User: What is the target, and where is its binding site?

Advisor: It is BtrV, a putative anti-sigma factor antagonist from Bordetella bronchiseptica. The site is mostly helical, with a patch of nonpolar side chains among polar and charged ones.

User: The binder is an antibody Fv, numbered sequentially along each chain.

Target: MKLTMDKIDGMLIACLQGVVNSANAEQLEAELAAQVDKGERRVVLDLGRLDYISSAGLRVVLLVAKQLRQVQGELVLCELKPHVREVFEISGFLSIFPVANSREAAAAAFKTALPR

Starting design: VH: EVQLVESGGGLVQPGGSLRLSCAASGFKFRRFEMNWVRQAPGKGLEWVGEIELKVFGYTTHYAESVKGRFTISRDDSKNSLYLQMNSLKTEDTAVYYCARLGMFDLLPAFLGITDMPWGQGTTVTVSS VL: DIVMTQTPLSLSVTPGQPASISCKSSQSLLLYRLVDPLNWVLQKPGQSPQRLIYEASNRASGVPDRFSGSGSGTDFTLKISRVEAEDVGVYYCMQDKDLPTFGQGTKLEIK

Structure prediction before any mutation:
Amino acid sequence: MKLTMDKIDGMLIACLQGVVNSANAEQLEAELAAQVDKGERRVVLDLGRLDYISSAGLRVVLLVAKQLRQVQGELVLCELKPHVREVFEISGFLSIFPVANSREAAAAAFKTALPR
Amino acid sequence: EVQLVESGGGLVQPGGSLRLSCAASGFKFRRFEMNWVRQAPGKGLEWVGEIELKVFGYTTHYAESVKGRFTISRDDSKNSLYLQMNSLKTEDTAVYYCARLGMFDLLPAFLGITDMPWGQGTTVTVSS
Amino acid sequence: DIVMTQTPLSLSVTPGQPASISCKSSQSLLLYRLVDPLNWVLQKPGQSPQRLIYEASNRASGVPDRFSGSGSGTDFTLKISRVEAEDVGVYYCMQDKDLPTFGQGTKLEIK
């Protein structure tokens, strides 16, 4: 798998490419967690080049979301391919994470990040 | 109400086979990894194995003590979990539970779901 | 496999007194610096197991606040601040970091 980062309008755009499985899930978590440790709070996970994600990969997404929630941050998903969207839908992720059609639309998908 | 009900236990000779069933209700069964756990008479709990969701190809994992002899399957249309036990040994004598242990326990916590449902168990006795 | 070791294996407690159970794992359970997937489970006599604690320190729904969990990494503790008669049974720690494994169990009795 390949992970690339862009920063646009105060958002970190993490573009995930290829296959995420148990062999590489720890690397994915470490890279995303490091960005949150550096202060990123509005994170967009762009899944447009993701071919497959295992249960180990989904656990990483939950752990990163938990890390962000602890620091009043938020995770938004975007660019879900149909087969990846099915995984996220059946696993229940689409009921708990905001989803945008594109990285350009992602800013509107964030809830206001201030504490309520 | 979440319910898990095991059936199919009984007396079987060493080397024999037995198939256990677990009927689930009260939750979206297809969204959860499911597990078998056993308890030998007077002993502690021992995890037997798990089966993942359909979207992960129903991948299974087993305790070393049963690998190659036991097979877990599920039928999401019937909300049912199965354990096929072959080449049974006297050491396999136990009460067998089906359970939702929490492979995605992070996800239930996001949803405020913190229970860990277990069935009442079914007894398997392997004896000559 | 991650080995879970409980101490003590048996407790006899006067009602109203505290109880403490230790659980040690053969390797760190801490996932990604955030969470320990460590559960405490109680099996009351003649009943199926029930979860008391998840993520090392969070009480499951409906569990009395006299139960508390603590610890991280390899060392975990379940405490009961004031033992009641309904607390009798066998307590297990169980990890779900990798393939699930249970501790040996701690039998709690009222003396």

How do they meet?

Advisor: All structures and binding outcomes here are computational estimates, with nothing measured. Heavy CDR-H3 lays nonpolar side chains on target L58, L62, L63 and I96, while CDR-H2 covers target S54, S55, V87 and I90. Light R33 and light E55 form salt bridges with target D37 and K66, respectively.

User: Take the best design so far as the reference. Would heavy L107I + light Y32N strengthen its grip?

Advisor: No, predicted binding stays roughly where it was. Heavy I107 adds target F93 and I96 to its L62 contact, and light N32 gives up target E26 but hydrogen-bonds to E29, L63 and Q67. Losses elsewhere, including heavy F110 against target L62, may offset this. The start remains the reference.

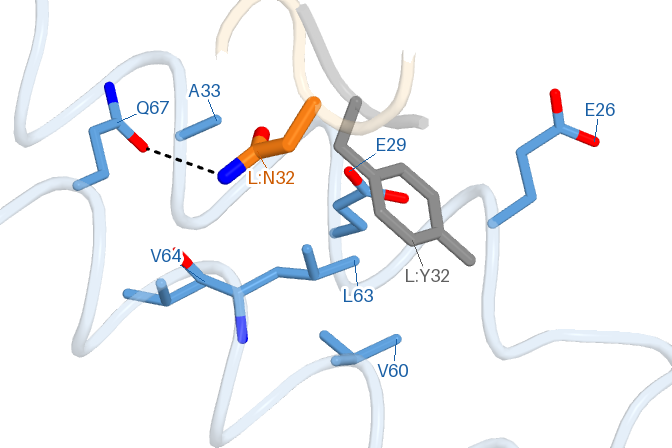
Light Y32N is shown near target E26, E29, L63 and Q67, with the old side chain gray, the new one orange and target residues blue. Dashes in these pictures mark polar contacts in a single prediction; some don't hold up in repeat predictions, and the text doesn't count them.

User: Rate heavy F56H + light Y32G as positive, negative or null for affinity.

Advisor: Positive, by prediction, and this mutant becomes the reference. Heavy H56 still rests on target S54 and S55, loses V87, and hydrogen-bonds to the backbone of I53 and S55, which a phenylalanine ring cannot do. Light G32 only grazes target E29 and L63, where tyrosine packed. Either replacement could supply the gain.

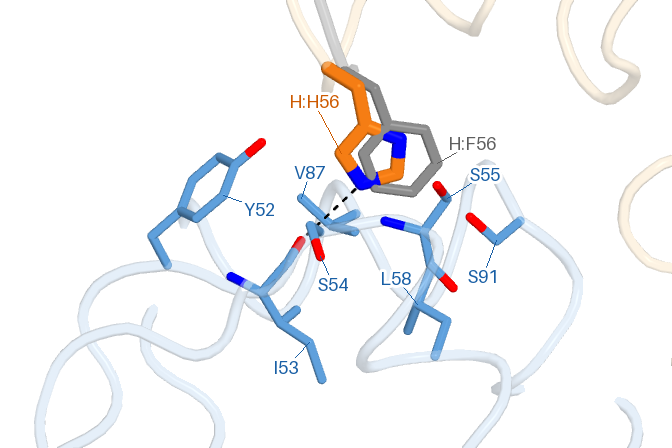
Heavy F56H is shown with target I53, S54, S55 and V87.

User: Would heavy R31L + light V35Q bind more weakly than the reference, or more strongly?

Advisor: Far more weakly, the prediction says. In the reference, heavy R31 in CDR-H1 lies against target S91 and G92, and light V35 against target K66. The mutant cannot be placed reliably, so no new contacts explain the drop.

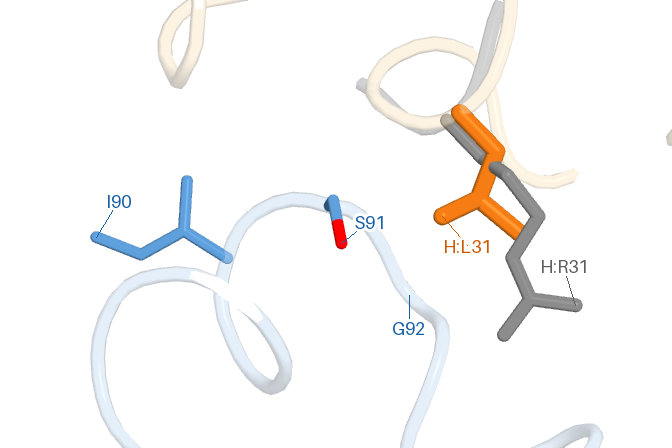
Heavy R31L is shown near target I90, S91 and G92, with the old binder laid onto the new pose.

User: Would heavy V55I + H56T tighten the grip?

Advisor: No, the modelled grip weakens greatly. Heavy V55 normally meets target V87 and I90. Isoleucine adds bulk there, and threonine may be too short for histidine's bonds to the target backbone, but the mutant's pose is too uncertain to tell.

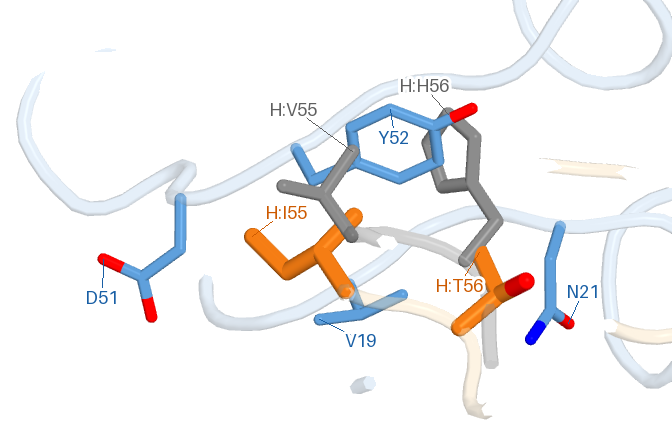
Heavy V55I + H56T is shown near target V19, N21, D51 and Y52, with the old binder laid onto the new pose.

User: Is heavy L53N + G57F positive, negative or null?

Advisor: Positive for computed affinity, so both are carried forward. Heavy G57 has no stable contact, whereas phenylalanine reaches target Y52, plausibly a favorable aromatic pairing. Heavy 53 only brushes target I90 and S91 either way. Heavy E52 also gains a hydrogen bond to target S55, and neither replacement can take sole credit.

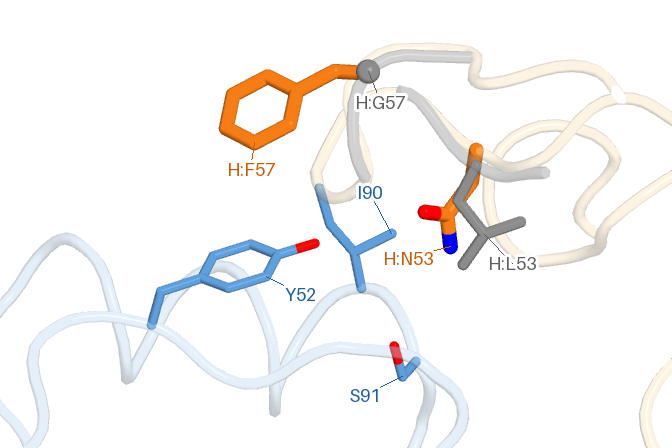
Heavy L53N + G57F is shown with target Y52, I90 and S91.

User: Would heavy H56F + P108L be weaker or stronger?

Advisor: Probably neither; predicted binding is roughly equal, and the reference stays. Heavy F56 trades the bonds to the target backbone for packing against L58 and V87, perhaps an even exchange. Heavy 108 has no lasting contact in either form.

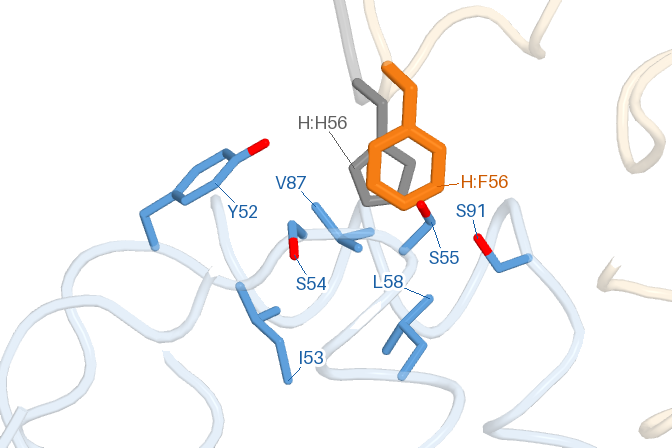
Heavy H56F is shown with target S54, S55, L58 and V87.

User: Would heavy H56W + light V35Y strengthen binding?

Advisor: No, it is expected to weaken it. Heavy W56 keeps the bond to target I53, loses that to S55 and reaches L58, while light 35 shifts from target K66 to L63. Heavy F57 also loses target Y52, so the larger ring may disturb CDR-H2.

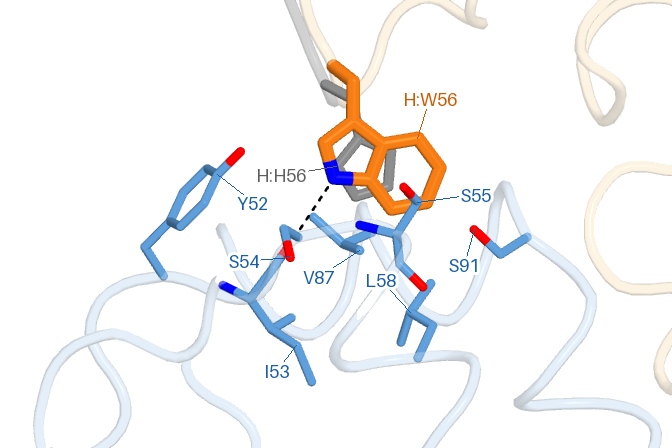
Heavy H56W is shown with target I53, S54, S55 and L58.

User: How does heavy R31E + F57L rate for affinity?

Advisor: Negative, as modelled. Heavy E31 still touches target I90 but loses arginine's bond to its backbone and the contacts with S91 and G92. Heavy L57 lets go of target Y52. The salt bridge from heavy R30 to target E89 also disappears, possibly because the added negative charge repels that glutamate.

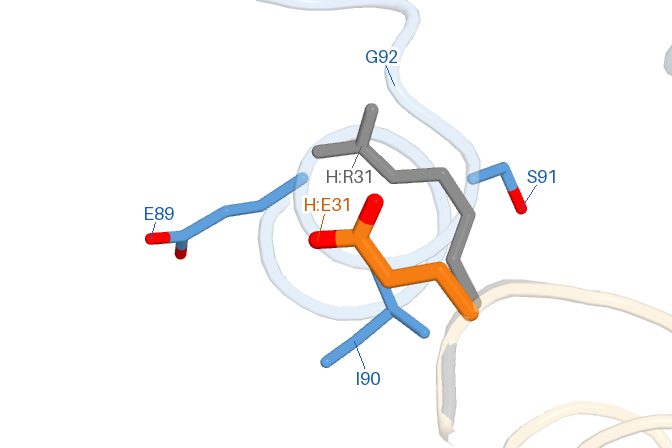
Heavy R31E is shown with target E89, I90, S91 and G92.

User: Would light A56G + D96T bind more weakly or more strongly?

Advisor: Slightly more strongly in the prediction, making it the reference. Light 56 has no steady contact before or after. Light T96 only skims target R59, where aspartate's backbone made a hydrogen bond. The contacts do not explain the gain.

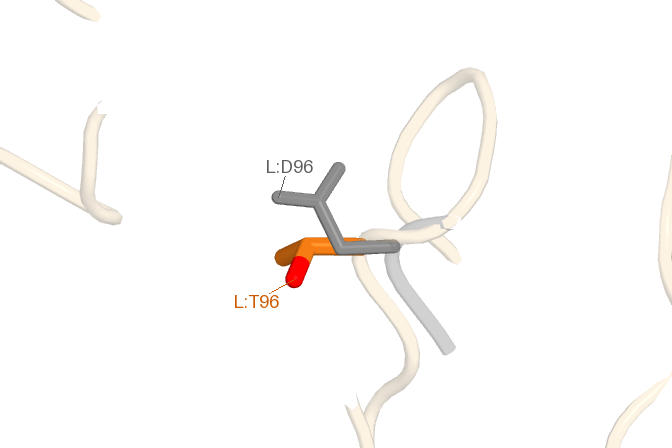
Light D96T is shown with no target residue close enough to draw.

User: Would heavy R31N + F110Y improve the grip?

Advisor: No, computed binding is about unchanged, so neither is kept. Heavy N31 retains only packing against target I90. Heavy Y110 loses target A65 and K66 but holds L62, R69 and I96, suggesting that either aromatic ring can serve.

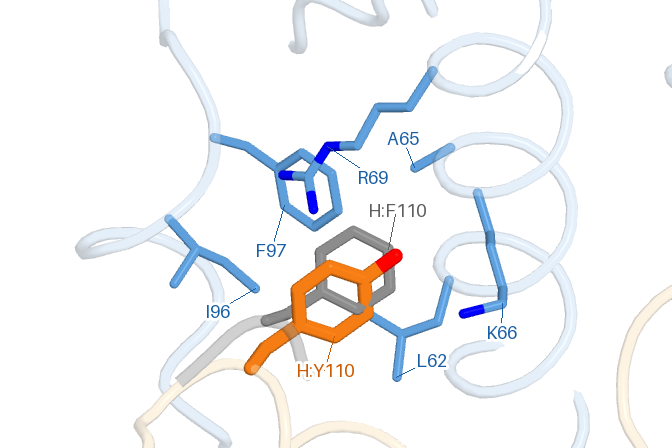
Heavy F110Y is shown with target L62, A65, K66, R69 and I96.

User: Rate heavy F104Q + light L34N for affinity.

Advisor: Slightly positive, by prediction, and both join the reference. Heavy Q104 keeps target L58 but gives up S55 and L62. Light N34 leaves target Q67 and just grazes Q70. Light V35 now settles against target L63 and K66, which may compensate, though the cause is unclear.

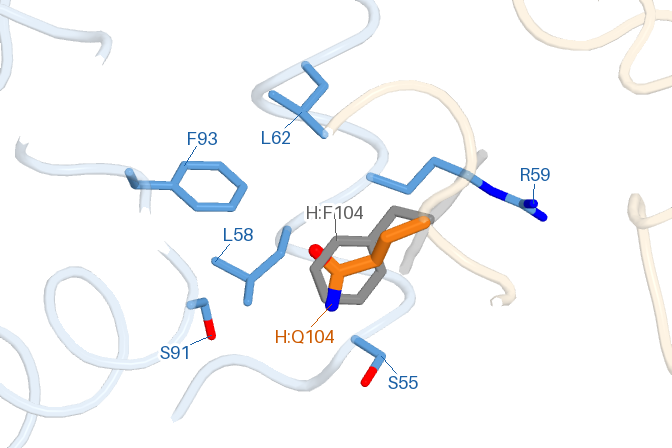
Heavy F104Q is shown with target S55, L58 and L62.

User: Would heavy N53L + M103L be weaker or stronger?

Advisor: Weaker, the modelling suggests. Heavy L53 makes firmer contact with target S91. However, heavy M103 touches target S55 and A56 and bonds to R59 through its own backbone, while leucine keeps only S55. The unbranched methionine may fit this spot better.

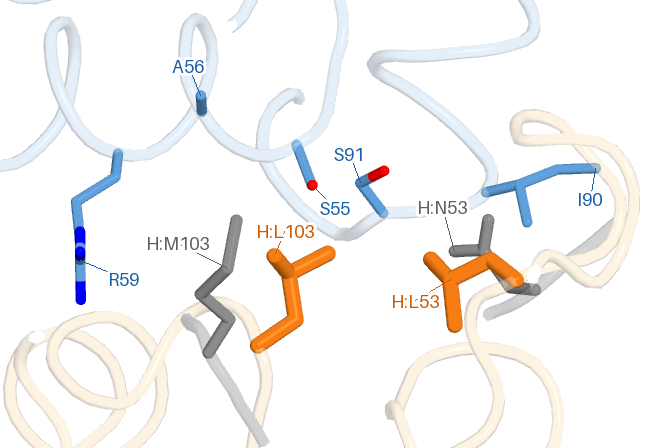
Heavy N53L + M103L is shown with target S55, A56, R59, I90 and S91.

User: Would heavy M103W + L111Q strengthen the hold?

Advisor: No, expected binding stays about level, and the reference stands. Heavy W103 loses target A56 and the backbone bond but spreads across S55, L58, R59, L62 and F93. Heavy Q111 largely surrenders leucine's contact with target I96. The two effects may cancel.

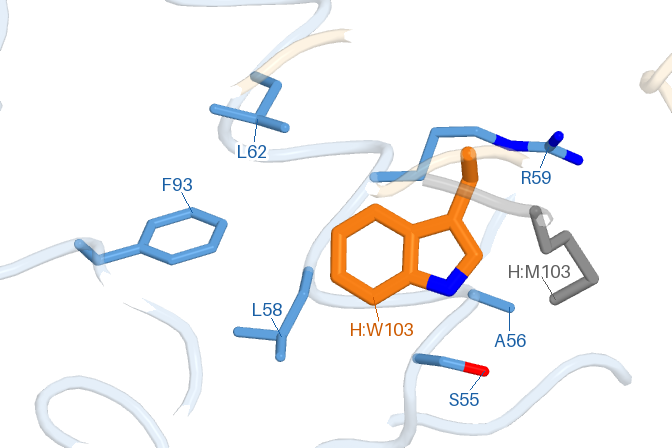
Heavy M103W is shown with target S55, L58, R59, L62 and F93.

User: Is heavy H56K + M103F positive, negative or null?

Advisor: Strongly negative for predicted affinity. Heavy K56 keeps target S55 but loses S54, and heavy F103 leaves target S55, A56 and R59 for S91. Heavy E52 and F57 lose their partners too, suggesting a wider rearrangement that a new salt bridge from heavy K54 to target E86 cannot repay.

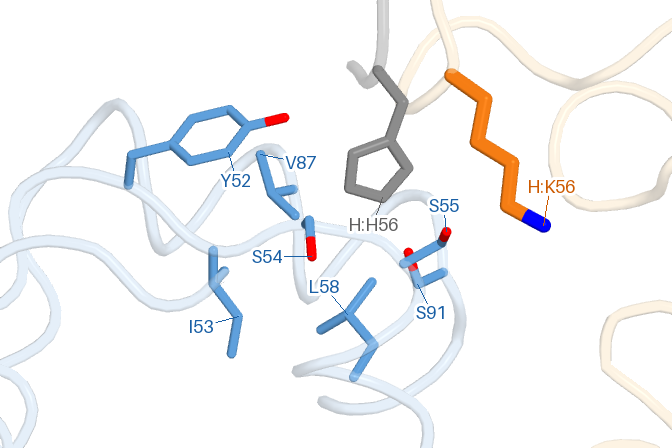
Heavy H56K is shown with target Y52, I53, S54 and S55.

User: Which design comes out best overall?

Advisor: The one carrying heavy L53N + F56H + G57F + F104Q and light Y32G + L34N + A56G + D96T. It is predicted to bind far better than the start, with moderate confidence in its interface.

Final design: VH: EVQLVESGGGLVQPGGSLRLSCAASGFKFRRFEMNWVRQAPGKGLEWVGEIENKVHFYTTHYAESVKGRFTISRDDSKNSLYLQMNSLKTEDTAVYYCARLGMQDLLPAFLGITDMPWGQGTTVTVSS VL: DIVMTQTPLSLSVTPGQPASISCKSSQSLLLGRNVDPLNWVLQKPGQSPQRLIYEGSNRASGVPDRFSGSGSGTDFTLKISRVEAEDVGVYYCMQTKDLPTFGQGTKLEIK

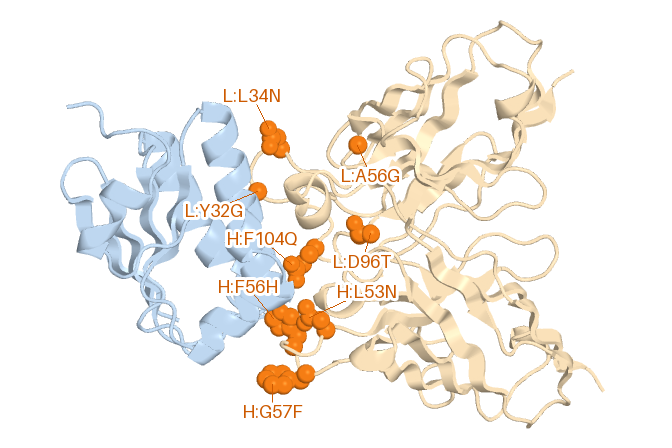
The final complex is shown with the target pale blue, the binder pale orange and side chains that differ from the start as orange spheres.

User: What does this target want from a binder?

Advisor: Replacements come in pairs, so these preferences are inferences. In CDR-H2, the predictions favor a modest ring, histidine or phenylalanine, at heavy 56 against target S54 and S55, phenylalanine at heavy 57 against target Y52, and heavy E52 bonding to target S55.

In CDR-H3, they favor heavy M103 beside target S55 and A56, with tryptophan possibly tolerated. Heavy L106, L111 and an aromatic at heavy 110 cover target L62, L63 and I96. Light R33 and E55 keep their salt bridges, and the backbones of light 96 and 97 bond to target R59. More bulk is not always preferred, since glycine at light 32 and polar amides at light 34 and heavy 104 all feature in improved mutants.

The predictions argue against mutants carrying threonine, lysine or tryptophan at heavy 56, leucine or glutamate at heavy 31, leucine or phenylalanine at heavy 103, or glutamine or tyrosine at light 35.